Editing a minibinder against a primosomal protein N' domain

The target is the Primosomal protein N' 3' DNA-binding domain-containing protein from a Bacillota bacterium.

Target sequence: MIHSLSGGVIAENGVATYAKVDVAGTPCWYLSPRRLEAGTRVVVPFGRSGRAEGTVLRCEDCTPQTAPVPANRARSILRILKEPCENS

Starting binder sequence: GPMTIEELIDQLEDEDDREVFKVIVQLAKRDPAHPERNKKYLDKMMRLIQRILAAQAAGDEAEAERLLDKLFMLANRFQNGEEPEDPSFLD

Co-folded model of the target and the binder:
Amino acid sequence: MIHSLSGGVIAENGVATYAKVDVAGTPCWYLSPRRLEAGTRVVVPFGRSGRAEGTVLRCEDCTPQTAPVPANRARSILRILKEPCENS
Amino acid sequence: GPMTIEELIDQLEDEDDREVFKVIVQLAKRDPAHPERNKKYLDKMMRLIQRILAAQAAGDEAEAERLLDKLFMLANRFQNGEEPEDPSFLD
């Protein structure tokens, strides 16, 4: 078995997952640790030094050529918010 | 030897938190433009994670949550290109 190295969601070929997140009517792109379903609530960096809740609109796996923001300048999702499970 | 930041992240209880911080650490390690600044961020993140793990081991959920929020604030400052100050107000 090959052990994966820890610490990376940006592949060696530069492909990374981006989420388009709506924050109070302002859509912004962030790096995401994985593909997230539309409607997922997240916390993202917003403004100069703030944080804000937002809703994922969609995700894209992007190459360096297709990325909406270069990965080295992109900000990333800070927290993925969990909905309470509706279990019986 | 001493634990790496990646090994510390893997001990965080929440899977999503582990995944989020793997991205943030990767960004800090891959950015060649600010090596001293990024090293300071990585060092501060390691210290906070160690405190979070100690609080979790002690069963102090409130302290663990408080420290986790500080870790996210530190990550946010990193992502905004700010200097990694170590002011007491982050305690």

All structures and binding effects described here come from computation, not measurement.

What does V20T do to the starting binder? Computed binding drops sharply. V20, in the binder's second helix, rests against target L78, whereas the threonine variant has no reliable placement. The two side chains are similar in size, so the likely problem is a hydroxyl in a nonpolar contact.

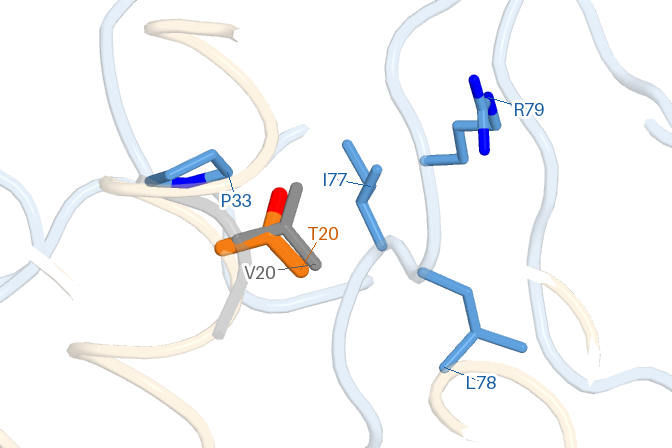
V20T near target P33, I77, L78 and R79, with the old side chain gray, the new one orange and target residues blue. Only one of the repeated predictions is pictured each time, with dashes for its possible hydrogen bonds; the text follows the consensus of the predictions, so the two can differ.

How does the binder fare with L68D and N76A, both in its fourth helix? The modelled interaction gets stronger. L68 only grazes target R79, while D68 forms a salt bridge with it. N76 lies against target P45 and L78 and hydrogen-bonds to the G50 backbone; A76 merely brushes G50, R51 and L78. Either edit could be responsible, and both enter the working design.

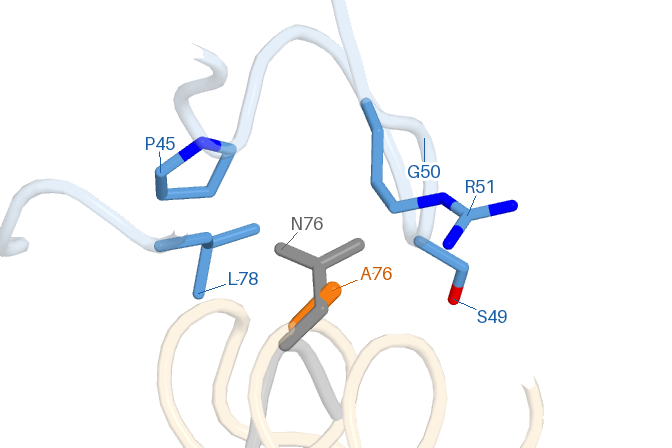
N76A beside target P45, S49, G50, R51 and L78.

What follows from F72Y in the same helix? The variant ranks far lower than the working design. Binder F72 sits against target R51 and R79, but with tyrosine no dependable complex emerges. The added hydroxyl may make the ring too long for this site, so phenylalanine stays.

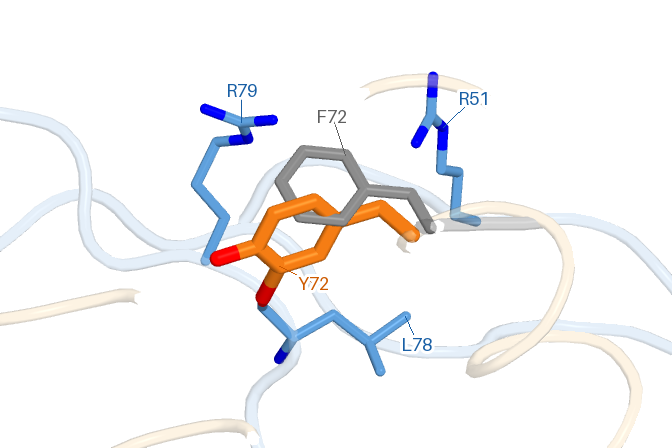
F72Y among target R51, L78 and R79.

What about E19L, in the second helix? Computed binding goes up, and the edit is carried forward. Binder E19 touches target P33 and forms a salt bridge with R34. Leucine gives up the bridge and lies against both residues, while binder D69 gains a backbone hydrogen bond with target R51. Nonpolar contact with the proline and the arginine's carbon chain plausibly outweighs the lost charge pair.

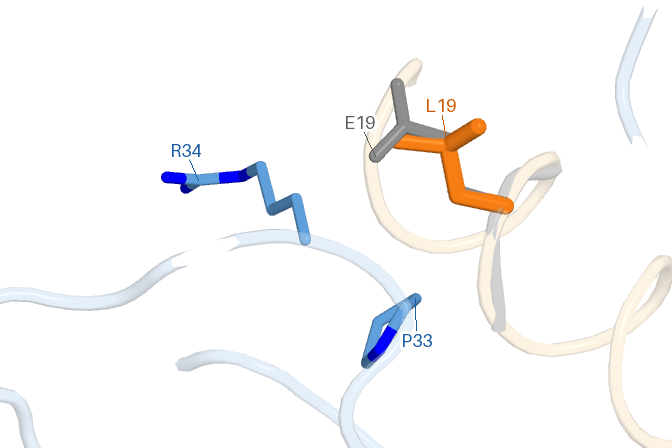
E19L next to target P33 and R34.

How do D14N and L19Y compare with the working design? They rank about level with it and are not kept. In a binder loop, N14 loses the aspartate's salt bridge to target K82, and binder D16 loses its bridge to K82 too. Y19 contacts target V9, S32 and P33, where leucine met P33 and R34. Nearby contacts also shift, and gains may be offsetting losses.

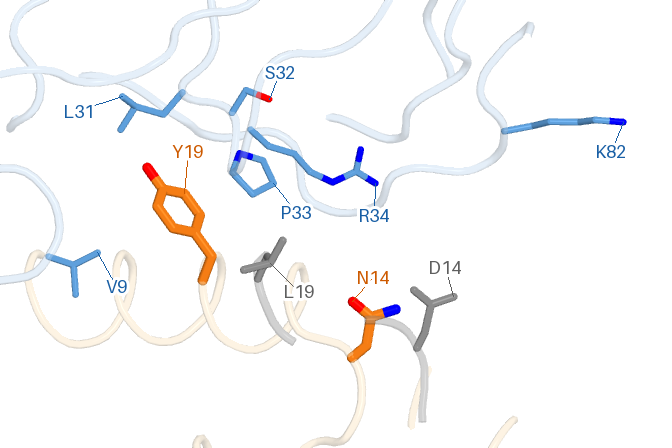
L19Y and D14N with target V9, L31, S32, P33, R34 and K82.

What happens when the second helix takes V20L and R30Y? The modelled interaction gets much weaker, and the binder cannot be placed with any certainty. Binder V20 had been nestled against target P33 and L78, while R30 only skimmed target I10. Crowding by the larger leucine would fit the earlier sensitivity of position 20, but the tyrosine could also be responsible. Both are dropped.

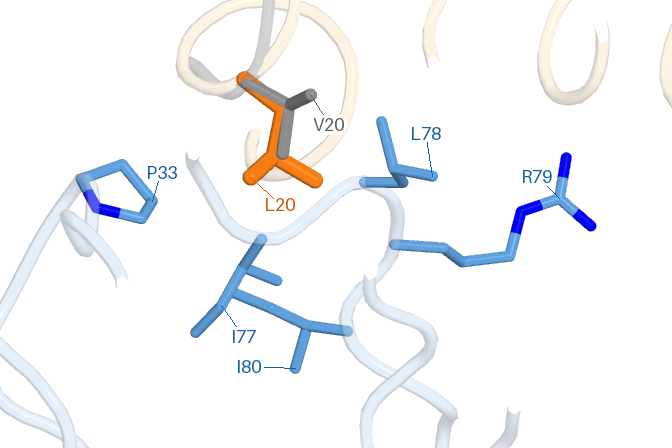
V20L near target P33, I77, L78, R79 and I80.

Where do D14E and Q26Y leave the binder? Computed binding goes down, so neither is adopted. E14 keeps its charge but not the salt bridge to target K82, and binder D16 again lets go of K82. In the second helix, Q26 hydrogen-bonds to the backbone of target V9 and I10; tyrosine touches those residues without the bonds. Since the K82 bridges vanished earlier with no net cost, the glutamine is the likelier loss, though it is not tested alone.

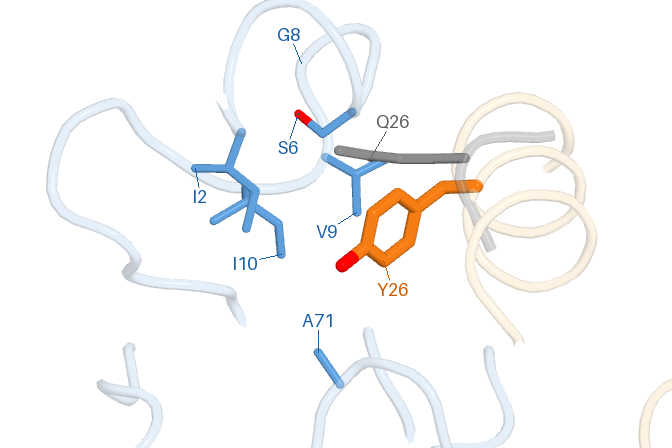
Q26Y with target I2, S6, G8, V9, I10 and A71.

What is the effect of F72I? This variant ranks higher, and I72 joins the working design. Isoleucine meets target L78 and R79, just as phenylalanine does in the preceding model. Elsewhere, binder V20 gains target I77 and binder L19 slips off target R34. A smaller, branched side chain may let the helices settle more closely onto the target.

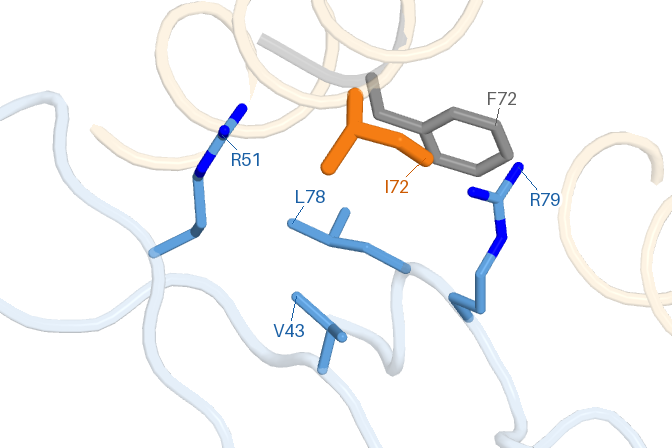
F72I among target V43, R51, L78 and R79.

Does E82D, in the loop after the fourth helix, matter? Computed binding hardly moves, and glutamate stays. Binder E82 reaches target S49, while the shorter aspartate makes no lasting contact. Binder Q26 also loses target I10, and binder Q79 loses some contact with target S76. The contacts do not explain why these losses cost so little.

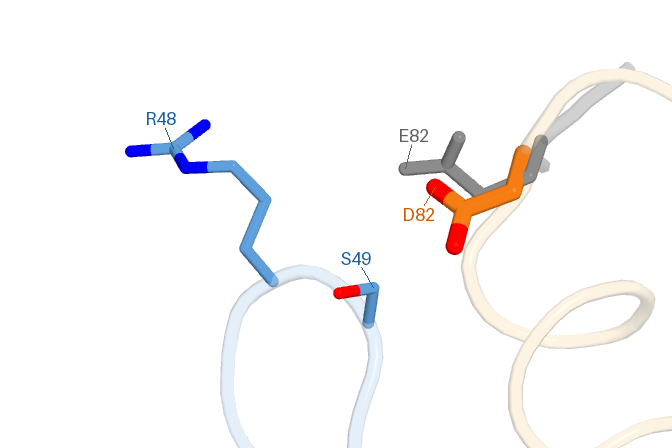
E82D near target R48 and S49.

What comes of pairing V23S with I72M? The modelled interaction weakens, and both edits are discarded. In the binder's second helix, V23 covers target V9 and P33, but serine retains only V9. M72 adds target R51 to L78 and R79, while binder V20 loses target I77. Reduced nonpolar cover at 23 or a longer side chain at 72 could each account for the decline.

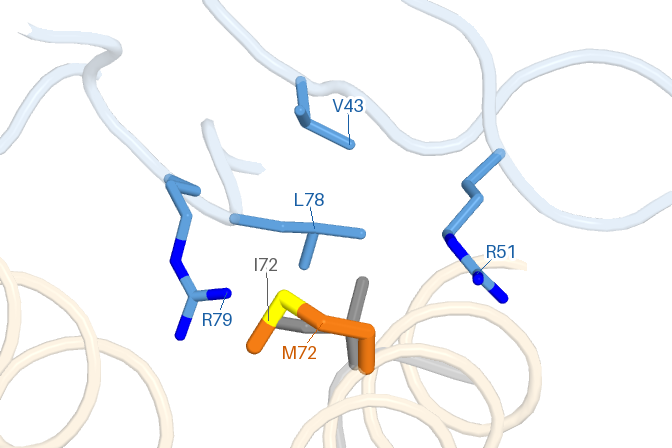
I72M among target V43, R51, L78 and R79.

How does R77T in the fourth helix affect the ranking? It is essentially unchanged, and the edit is left out. Neither side chain holds a contact with the target, which probably explains the indifference. Binder I24 picks up target L78, binder L27 picks up target R75 and S76, and binder Q79 eases away from S76, with no net benefit.

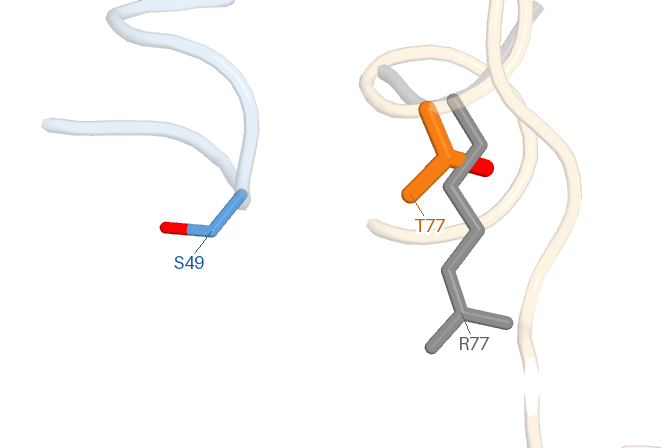
R77T with target S49.

What does D69Y, also in the fourth helix, bring? Computed binding holds steady, and the working design keeps its aspartate. Binder D69 has a salt bridge and a backbone hydrogen bond with target R51, whereas tyrosine simply leans on that arginine. The ring may compensate, or the polar bonds may be worth little.

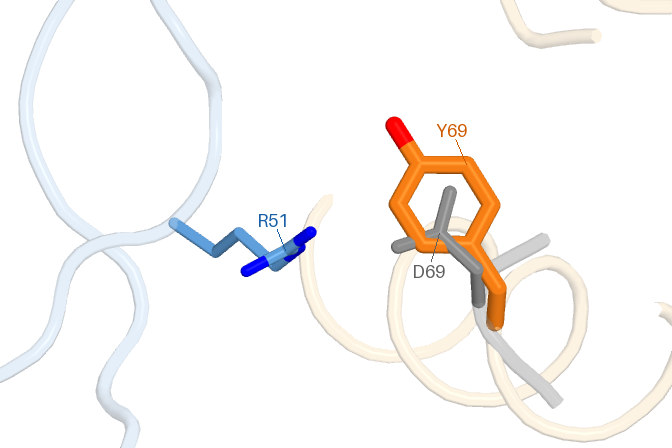
D69Y beside target R51.

What is the result of D16K together with Q79M? The variant ranks much lower and binds in a different modelled pose, with neither new residue engaging the target. In the second helix, binder D16 bridges to target R34 and K82 and touches I80; lysine would face like charges there. In the fourth, binder Q79 lies against target P45, R75 and S76, hydrogen-bonding to both the backbone and side chain of S76, which methionine cannot match. Either loss might dislodge the binder, and neither edit is kept.

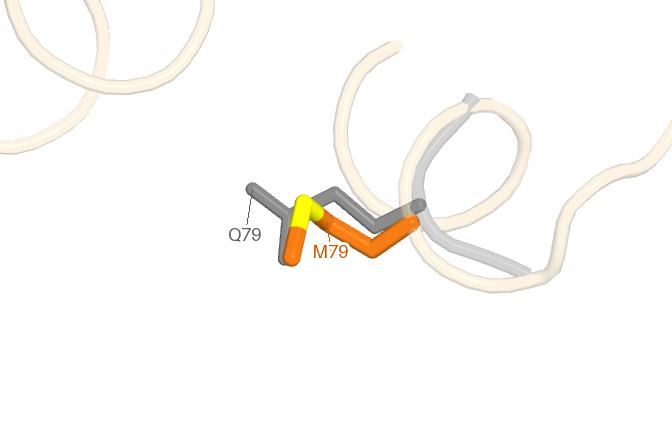
Q79M, with the earlier binder overlaid on the variant's pose and no target residue near enough to draw.

How does I72T compare? The modelled interaction is about as strong as before, so isoleucine remains. Binder T72 still touches target L78 and now hydrogen-bonds to R79. Binder D17 loses its salt bridge to R79, and binder V20 loses target I77. Threonine is branched like isoleucine, suggesting that compact shape matters more here than a wholly nonpolar surface.

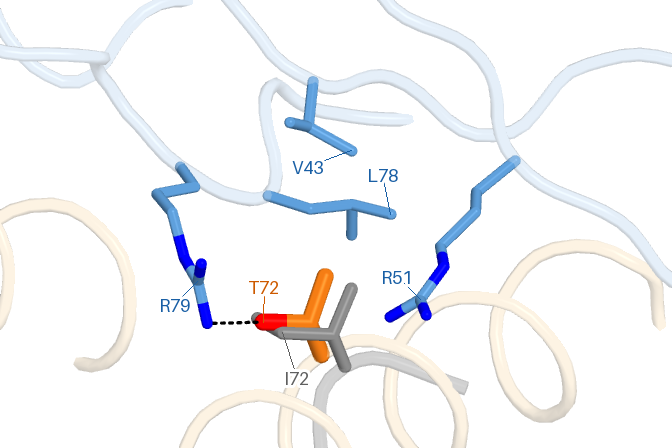
I72T among target V43, R51, L78 and R79.

What changes with D68Q? The ranking stays much the same, and D68 is retained. Glutamine rests against target R79 without the aspartate's salt bridge, but binder E65 forms one instead. A neighbouring acid can apparently take over the role.

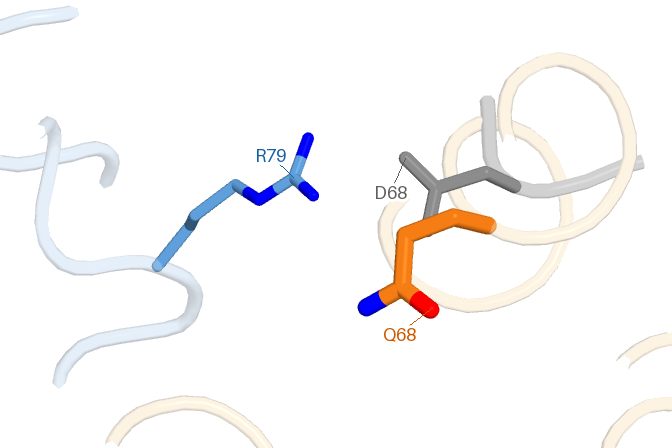
D68Q beside target R79.

And E82L in the binder's loop? Computed binding shows no real change, so the edit is not taken up. Leucine touches target S49 just as glutamate does, implying that charge matters little at this position.

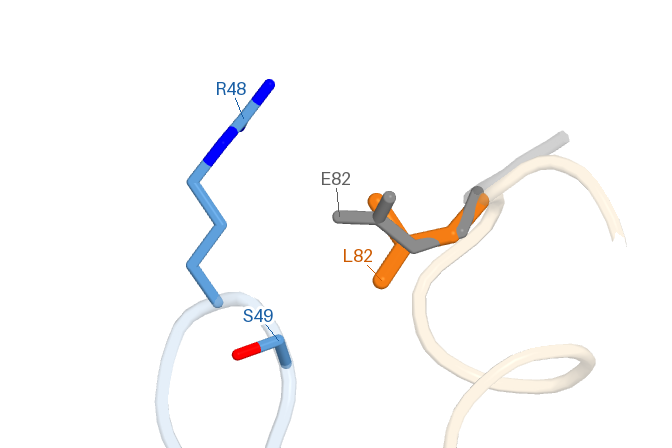
E82L near target R48 and S49.

What does D69N do? It ranks alongside the working design without replacing it. Asparagine gives up the salt bridge and backbone hydrogen bond with target R51, keeping only a glancing contact, while binder R30 gains a hydrogen bond to the backbone of target I10. Together with the tyrosine result, this suggests the R51 bridge is dispensable.

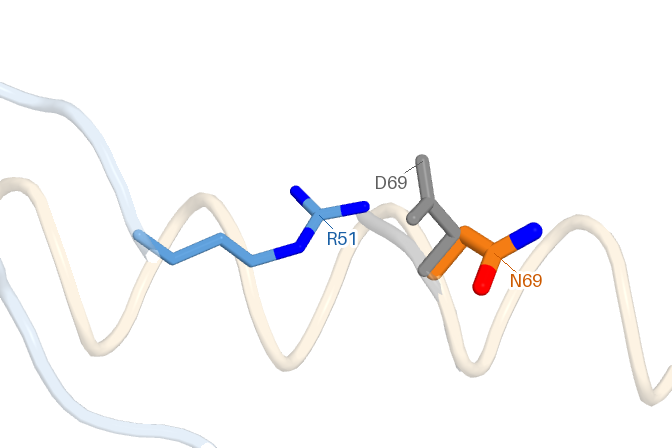
D69N beside target R51.

The best design overall carries E19L, L68D, F72I and N76A. It ranks far higher than the starting binder, and its interface is predicted with confidence.

Final binder sequence: GPMTIEELIDQLEDEDDRLVFKVIVQLAKRDPAHPERNKKYLDKMMRLIQRILAAQAAGDEAEAERLDDKLIMLAARFQNGEEPEDPSFLD

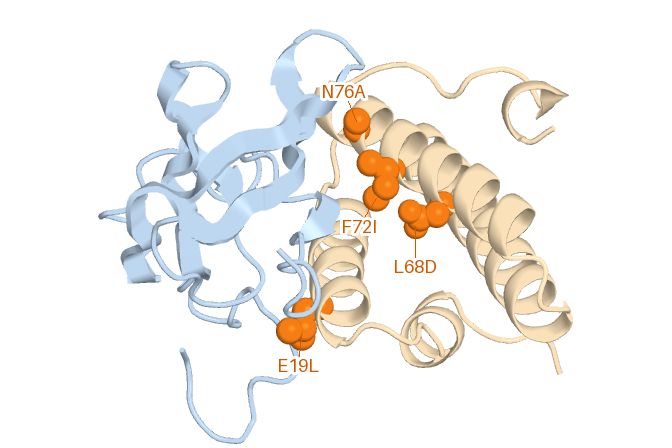
The whole final complex, with the target pale blue, the binder pale orange and side chains that differ from the start as orange spheres.

The predictions favor a binder whose second helix lays nonpolar side chains over target V9, P33, I77, L78 and I80. Binder position 20 appears the most demanding and does best as valine, while leucine outperforms glutamate at 19 and valine is the safer choice at 23. On the fourth helix, position 72 favors a compact, branched residue against target L78 and R79, with isoleucine and threonine comparable.

Around this core, the models support keeping binder D16 facing target R34 and K82, Q26 at the target I10 backbone, and Q79 at target S76, although each was changed only alongside another edit. An acid near target R79 and alanine at binder position 76 are favored as a pair. Binder positions 69, 77 and 82 tolerate the substitutions tried.

The clearest things to avoid are a hydroxyl at binder position 20 and tyrosine at 72. Paired edits also caution against extra bulk at 20, a small polar residue at 23, methionine at 72, a positive charge at 16, and removing the glutamines at 26 and 79.